Mutating an antibody Fv against reactive intermediate/imine deaminase

The starting design is an antibody Fv that sits mainly on loops of its target, reactive intermediate/imine deaminase. All structures and binding effects here are computed, and none has been tested experimentally.

Starting design: VH: QVQLVQSGAEVKKPGASVKVSCKAFGYTFTNYGIHWVRQAPGQGLEWVGWIHPQEDVTNYAQKFQGRVTMTRDTSISTAYMELSRLRSDDTAVYYCARNVGDDLGLGIWGQGTMVTVSS VL: DIQMTQSPSSVSASVGDRVTIACRASESINNALNWYQQRPGKAPQLLIYAADDLESGVPSRFSGSGSGTDFTLTINSLQPEDFATYYCQQGSSYSLTFGGGTKLEIK

Target: MKRVIFTNNAPAPIGPYSQAIENNGMLFISGQVPIDPATGKIVEGSIAEQTRQVMENIRAIVNAANFGNDLSKILKCTIYLSDMSLFGAMNEVYGTYFPTQPPARAAFAVKGLPLGALVEIEAVAMR

The two are predicted to dock like this:
Amino acid sequence: MKRVIFTNNAPAPIGPYSQAIENNGMLFISGQVPIDPATGKIVEGSIAEQTRQVMENIRAIVNAANFGNDLSKILKCTIYLSDMSLFGAMNEVYGTYFPTQPPARAAFAVKGLPLGALVEIEAVAMR
Amino acid sequence: QVQLVQSGAEVKKPGASVKVSCKAFGYTFTNYGIHWVRQAPGQGLEWVGWIHPQEDVTNYAQKFQGRVTMTRDTSISTAYMELSRLRSDDTAVYYCARNVGDDLGLGIWGQGTMVTVSS
Amino acid sequence: DIQMTQSPSSVSASVGDRVTIACRASESINNALNWYQQRPGKAPQLLIYAADDLESGVPSRFSGSGSGTDFTLTINSLQPEDFATYYCQQGSSYSLTFGGGTKLEIK
């Protein structure tokens, strides 16, 4: 049975999507941008600060879905960057969230990201 | 043809409340947020707040906190903005508008509702 | 809130002129800057989003540029229908803010 996941601890949707959908122990997490849910604003700072906020938004969704709090259930991340020059600094922060067995991954640059974001990350998790 | 149609003009006395409606046509109402923007005569645009109809999530400009309430009725695809304790400087055209996709550009606008506050 | 400052507040120009309008954000908004045209008595219309992308149906004489805090709207070869008020708006926060507007008048 398809379950819609919603939490005030991650950015509210602004279009035709859910923060995440869970079905049969699989969690599909919409691409997260570096909006601080408390302010509704893209966080100040560089790619490092934005990556941290994106990962915390993912963590909040994972937690709201009852998939734990340490991201160990994530199987796949897809990382969208506004420019590949940002990859190294993004990667340094991203890696701190996966101390063991990092998920499968794709990372690449795109023409543009919503709200002037430098990074967006979507994820899939399984119980 | 995506369209937002607003309720008609209102004349109110100071201290009263006004409730403006915004009916959506041509799209799935619960898929997009509705923003409210006002414009006093001869003045610029001022954001009042936003509601996402699916989860009833709202965000209000600090200037209007405590005086504005945004609601919706999903069965008739209609958003509402209620402004209380009206003052003469609340006289303005009030627009509803919808963002486009996953961006905060406001690409669809209602025709506007004139609210006049006078003693 | 992110403050948006437009300049000039008004400009007089003739048909065929090139006009530029400036917009400045109080903090970096990267490319999350939108431009609107508002004709007298009408609702605003979105012209440009993401700093430099034209909305569908907008004539190519309009262009946007800038990133970070400083942005420009340019109208090349001004037409009679371009005499209107123009607003910038930041879209990097759910709490939207608009510039004060620039009125473009016929000389």
């Amino acid at each position: 049975m398809k379950r819609v996941i919603f939490t005030n601890n991650a950015p509210a949707p602004i279009g035709p999507y859910s923060q995440a959908i869970e079905n049969n122990g699989m969690l599909f997490i919409s691409g997260q941008v570096p909006i601080d849910p408390a302010t509704g604003k893209i966080v100040e700072g560089s790619i490092a600060e934005q990556t941290r906020q994106v990962m915390e938004n993912i963590r909040a969704i994972v937690n709201a879905a009852n998939f734990g709090n340490d991201l160990s259930k994530i199987l796949k991340c897809t990382i969208y960057l506004s420019d590949m020059s940002l990859f190294g600094a993004m990667n340094e922060v991203y890696g701190t969230y996966f101390p063991t067995q990092p998920p499968a991954r794709a990372a690449f640059a795109v023409k543009g990201l919503p709200l002037g974001a430098l990074v967006e990350i979507e994820a899939v998790a399984m119980r | 043809q995506v369209q937002l149609v607003q309720s008609g003009a209102e004349v109110k006395k100071p201290g009263a409340s006004v409730k403006v409606s915004c009916k959506a046509f041509g799209y799935t109402f619960t898929n997009y947020g509705i923003h409210w923007v006002r414009q006093a005569p001869g003045q610029g645009l001022e954001w009042v707040g936003w509601i996402h109809p699916q989860e009833d999530v709202t965000n209000y400009a600090q200037k209007f906190q405590g005086r504005v309430t945004m609601t919706r009725d999903t069965s008739i695809s209609t958003a509402y903005m209620e402004l209380s304790r009206l003052r003469s400087d609340d006289t303005a055209v009030y627009y509803c508008a919808r963002n486009v996709g996953d961006d905060l550009g406001l690409g669809i606008w209602g025709q506007g509702t004139m609210v006049t506050v006078s003693s | 809130d992110i403050q948006m400052t437009q300049s000039p507040s008004s400009v007089s120009a003739s048909v065929g002129d090139r006009v530029t309008i400036a917009c400045r954000a109080s903090e970096s908004i990267n490319n999350a800057l939108n431009w609107y045209q508002q004709r007298p008595g009408k609702a605003p219309q979105l012209l440009i989003y993401a700093a430099d992308d034209l909305e569908s149906g907008v004539p190519s004489r309009f262009s946007g540029s800038g990133s970070g805090t400083d942005f420009t709207l340019t109208i090349n070869s001004l037409q009679p229908e371009d005499f209107a008020t123009y607003y910038c708006q930041q879209g990097s926060s759910y709490s939207l803010t608009f510039g004060g507007g620039t009125k473009l008048e016929i000389k």

Numbering is sequential along each chain. Binder residues are marked VH or VL, and unmarked residues belong to the target. VH covers F6, I14, P16 and Y17, while VL reaches G40, K41, I42 and G116. VH L104 and VL Y94 both lie against I14 and L115. Each variant is compared with the parent sequence, the best design so far.

What does VH W50F/D102Y do? VH W50 rests on I14, and VH D102 on Y17.

Prediction: The pair greatly destabilizes the complex. No reliable binding arrangement emerges, so contacts cannot show which mutation is responsible.

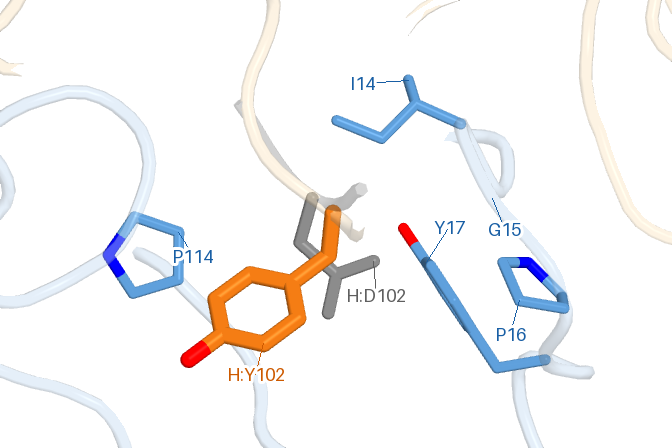
VH D102Y is shown with the old side chain gray, the new one orange, and target residues including I14 and Y17 blue. Throughout, dashed lines are the polar contacts of just the one model drawn; the text follows the consensus of the predictions, so the two can differ.

What follows from VH N31Q/V57D with VL Y94L? VH N31 touches P16 and VH V57 touches F6. VL Y94 contacts I14, G40 and L115 and hydrogen-bonds to the A12 and G40 backbones.

Prediction: The complex is strongly destabilized and cannot be modeled with confidence. Losing a well-connected aromatic ring may contribute, but that change is not isolated.

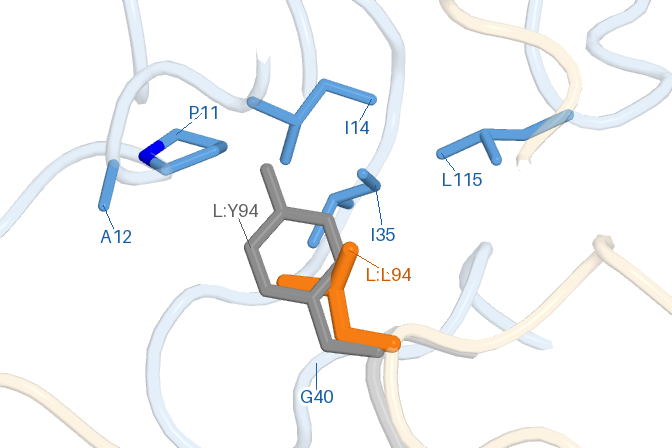
VL Y94L is shown among A12, I14, G40 and L115.

How does VH D103L with VL S93T/Y94F fare? VH D103 grazes I14, VL S93 lies against K41, and VL Y94 bonds to the A12 and G40 backbones.

Prediction: A large loss of stability is expected. The Fv's placement is uncertain, and none of the mutations can be blamed individually.

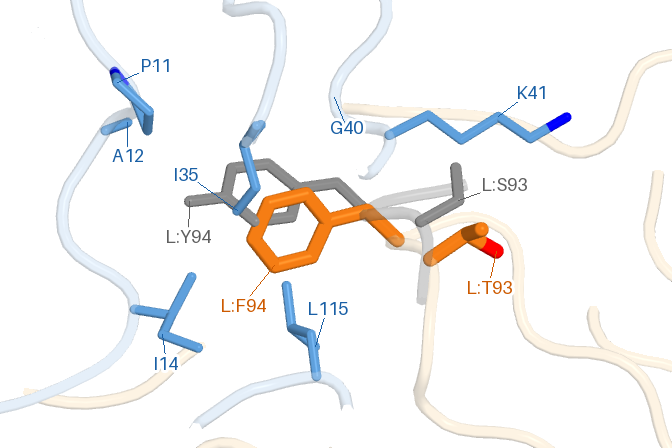
VL S93T/Y94F is shown near A12, I14, G40 and K41.

What happens with VH N31D/E55Y? VH N31 sits against P16, and VH E55 against F6.

Prediction: This variant stabilizes the complex and becomes the parent sequence. VH D31 still touches P16, while VH Y55 spans F6 and P13. Nearby, VH Y32 gains contact with G15, and VH H52 hydrogen-bonds to the P13 backbone. An aromatic ring probably suits the nonpolar F6 and P13 better than a carboxylate does, though either mutation could contribute.

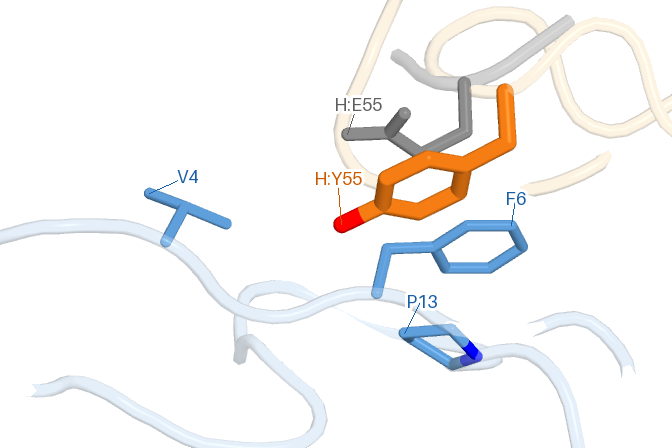
VH E55Y is shown beside V4, F6 and P13.

What is the effect of VL A32P/S92Y/S93T? VL A32 touches L115, VL S92 shares a backbone hydrogen bond with I42, and VL S93 contacts K41.

Prediction: Together they sharply destabilize the complex, leaving no dependable model of the interface. Proline might distort its loop, but the cause is unresolved.

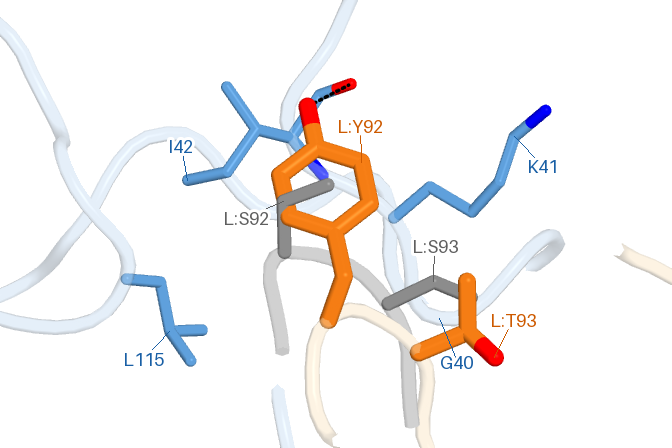
VL S92Y/S93T is shown with G40, K41, I42 and L115.

How does the complex respond to VH Y32F with VL S92K/S93Y? VH Y32 covers G15 and P16, while the two VL serines meet I42 and K41.

Prediction: It is greatly destabilized, and the new contacts cannot be assigned. A lysine placed near K41 could be unfavorable, although this is only a chemical guess.

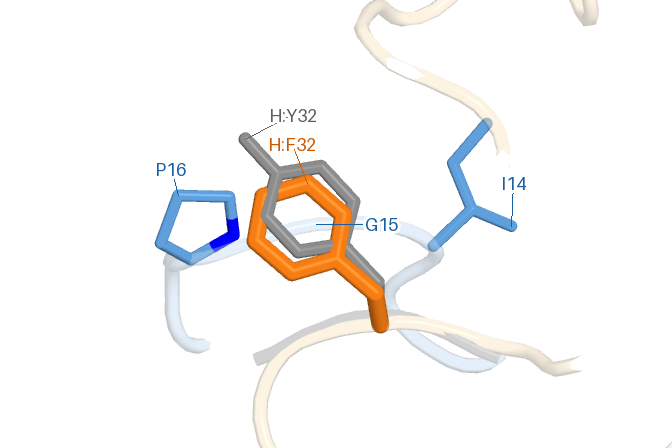
VH Y32F is shown next to I14, G15 and P16.

What does VL S92G/Y94L do? VL S92 bonds to the I42 backbone, and VL Y94 lies against I14 and L115 while bonding to A12 and G40.

Prediction: Stability falls steeply, with no trustworthy placement of the Fv. Glycine may loosen the loop, and leucine may fill the ring's space poorly.

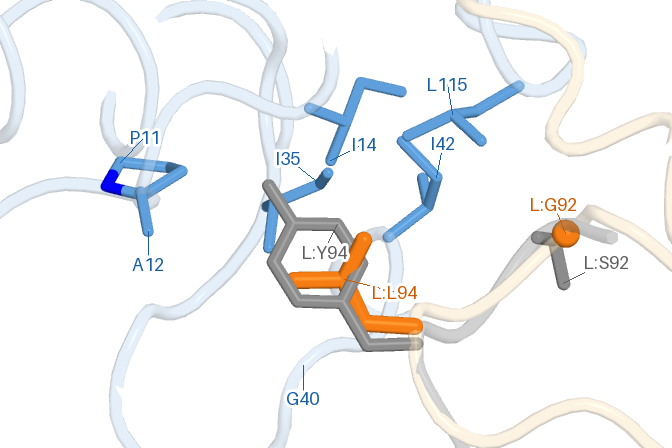
VL S92G/Y94L is shown with I14, G40, I42 and L115.

What comes of VH H52Q/D102G/G105H? VH H52 bonds to the P13 backbone. VH D102 now only brushes I14, P114 and L115, and VH G105 has no consistent target contact.

Prediction: The complex is stabilized, and all three mutations carry forward. VH Q52 preserves the P13 bond, VH G102 forms a backbone hydrogen bond with I14, and VH H105 makes no lasting contact. Elsewhere, VH W50 settles against I14, VH V57 against A12, and VH D103 against P114. Glycine may let the loop approach more closely, though its share of the gain is unknown.

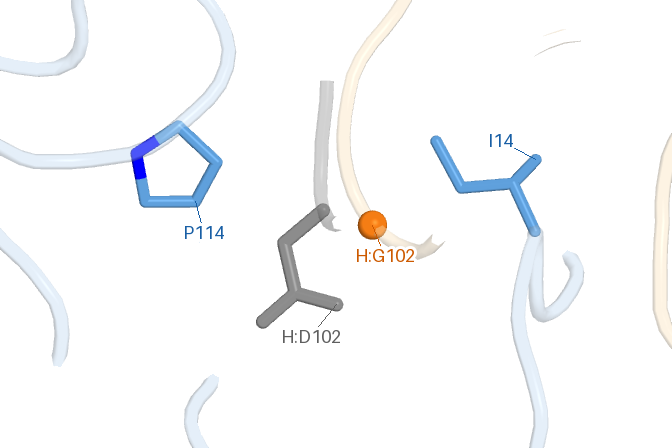
VH D102G is shown near I14 and P114.

How does VH D31H/G102A compare? VH D31 touches G15 and P16 and shares a backbone hydrogen bond with G15, as VH G102 does with I14.

Prediction: It destabilizes the complex. VH H31 retains the G15 bond and P16 contact but packs less on G15, and VH A102 loses the I14 bond. The added methyl group may hinder the backbone's approach.

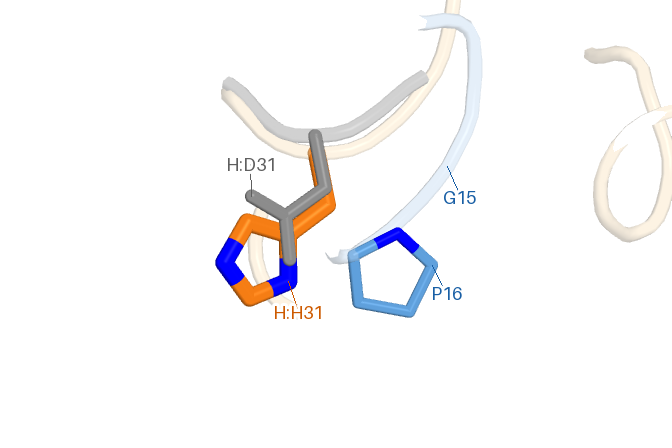
VH D31H is shown beside G15 and P16.

What happens with VH V57Y and VL S93M? VH V57 rests on A12, and VL S93 on K41.

Prediction: These mutations strongly destabilize the complex. Both positions keep their partners, and VL D53 even gains a salt bridge with K111, so the contacts do not explain the result.

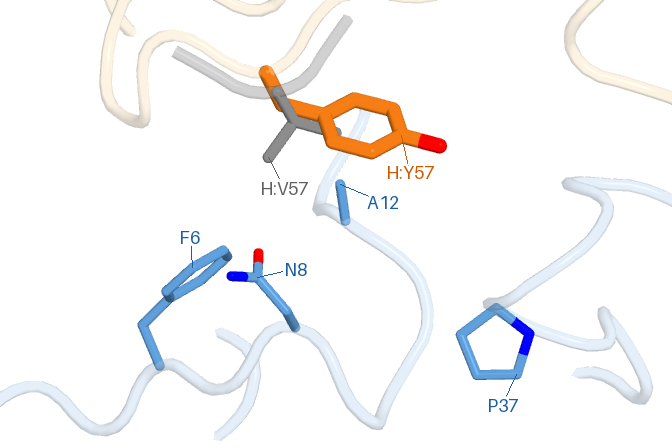
VH V57Y is shown with F6, N8 and A12.

What follows from VH Y55E/V100L with VL G91S? VH Y55 spans F6 and P13, whereas VH V100 only skims I14 and VL G91 skims L115.

Prediction: The complex becomes much less stable. VH E55 keeps F6 but loses P13, the other new residues remain marginal, and the bond from VH G102 to I14 disappears. This fits a preference for a ring at VH position 55 without isolating it.

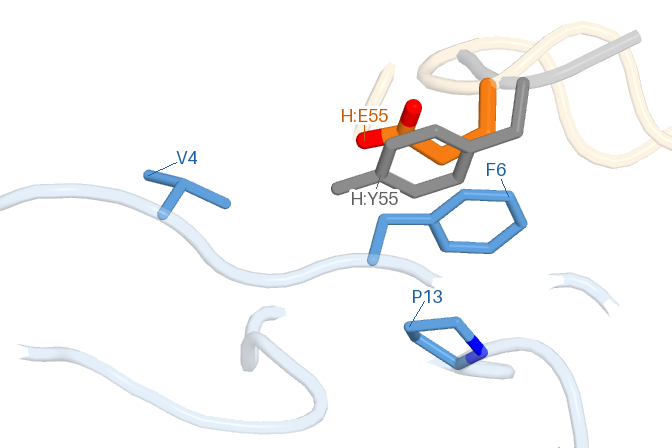
VH Y55E is shown near V4, F6 and P13.

How does VH G101Y/G102W with VL S92Y fare? VH G101 lightly touches I14 and G15, while VH G102 and VL S92 make backbone bonds with I14 and I42, respectively.

Prediction: A large destabilization results. VH Y101 reaches P16, and VL Y92 contacts I42 and hydrogen-bonds to Q50, but VH W102 makes only glancing contacts. Both backbone bonds vanish, as does the contact of VH D103 with P114. The bulky rings probably displace the loops.

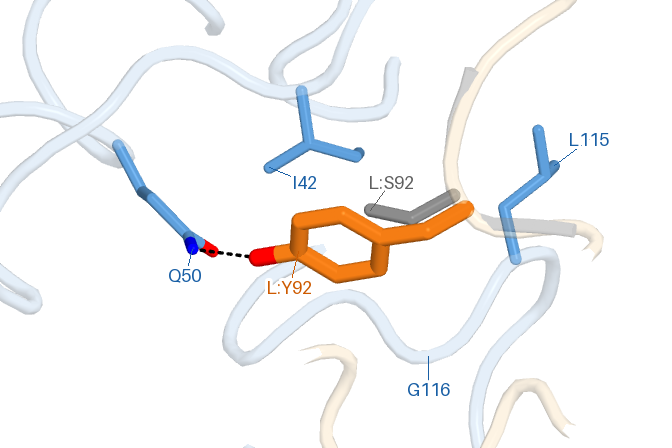
VL S92Y is shown with I42, Q50 and L115.

What is the effect of VH G33L/G102D with VL Y94F? VH G33 has no persistent contact, and VH G102 bonds to I14. VL Y94 contacts I14, G40 and L115 and bonds to the A12 and G40 backbones.

Prediction: The combination stabilizes the complex and becomes the parent sequence. VH L33 reaches I14, and VH D102 trades the I14 bond for contact with Y17. VL F94 gives up the A12 bond, keeps its other partners and adds P11 and I35. VH V57 shifts from A12 to F6, and VH W50 leaves I14. Better nonpolar packing plausibly outweighs the lost bonds. VL Y94F also appears in an earlier, strongly destabilized variant, so the surrounding sequence matters.

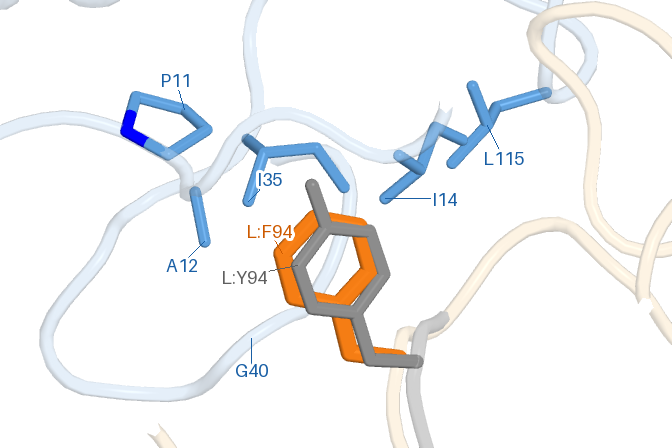
VL Y94F is shown among P11, I14, I35 and L115.

What does VH D31N with VL F94L do? VH D31 bonds to G15 and touches P16, while VL F94 nestles among P11, I14, I35, G40 and L115.

Prediction: The complex is destabilized. VH N31 keeps P16 but loses the G15 bond, and VL L94 retains only its contact and backbone bond with G40. VL I2 and VL S93 leave K41, and VL S92 loses its I42 bond. Leucine seems unable to span this hydrophobic patch, though the VH mutation may also count.

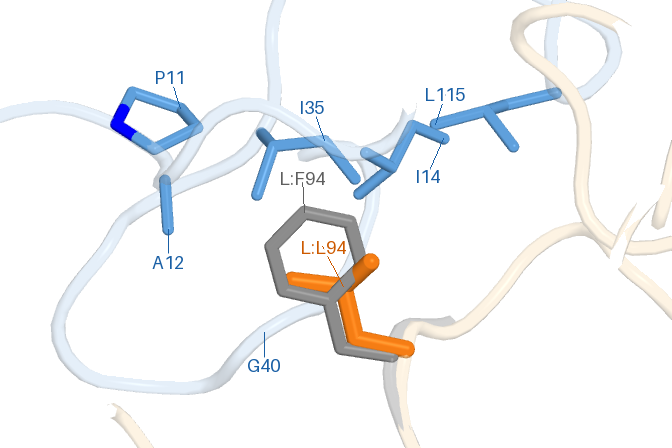
VL F94L is shown among P11, I14, I35 and G40.

The best design overall carries VH N31D/G33L/H52Q/E55Y/G105H and VL Y94F, with VH position 102 back at aspartate. Its interface is modeled confidently, and it is predicted to form a far more stable complex than the starting design.

Final design: VH: QVQLVQSGAEVKKPGASVKVSCKAFGYTFTDYLIHWVRQAPGQGLEWVGWIQPQYDVTNYAQKFQGRVTMTRDTSISTAYMELSRLRSDDTAVYYCARNVGDDLHLGIWGQGTMVTVSS VL: DIQMTQSPSSVSASVGDRVTIACRASESINNALNWYQQRPGKAPQLLIYAADDLESGVPSRFSGSGSGTDFTLTINSLQPEDFATYYCQQGSSFSLTFGGGTKLEIK

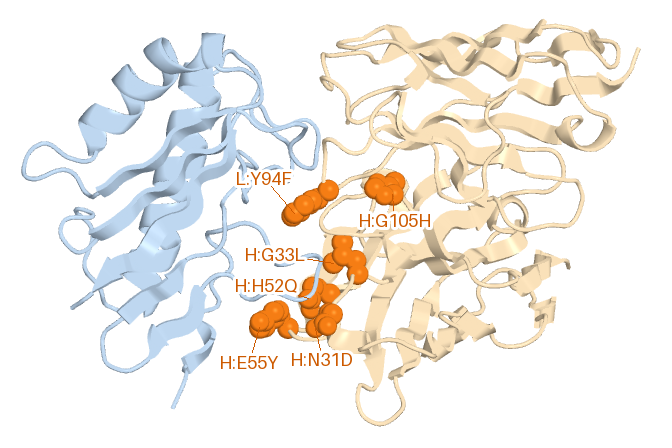
The whole final complex is shown with the target pale blue, the binder pale orange, and side chains that differ from the start as orange spheres.

Against this target, the predictions favor nonpolar packing around I14 and L115, supplied by an aromatic ring at VL position 94 and leucines at VH positions 33 and 104. They also favor tyrosines at VH position 55, over F6 and P13, and VH position 32, over G15 and P16. Exposed target backbone is met by hydrogen bonds from VH D31, VH Q52, VH N99, VH D103 and VL N30, and from small serines at VL positions 92 and 93. VL E27 supplies a negative charge opposite K41.

The predictions disfavor variants with leucine at VL position 94, larger residues at VL positions 92 and 93, or aromatic bulk at VH position 102. Because every variant combines mutations, these preferences are inferences from combinations, and added contacts alone do not ensure a predicted gain.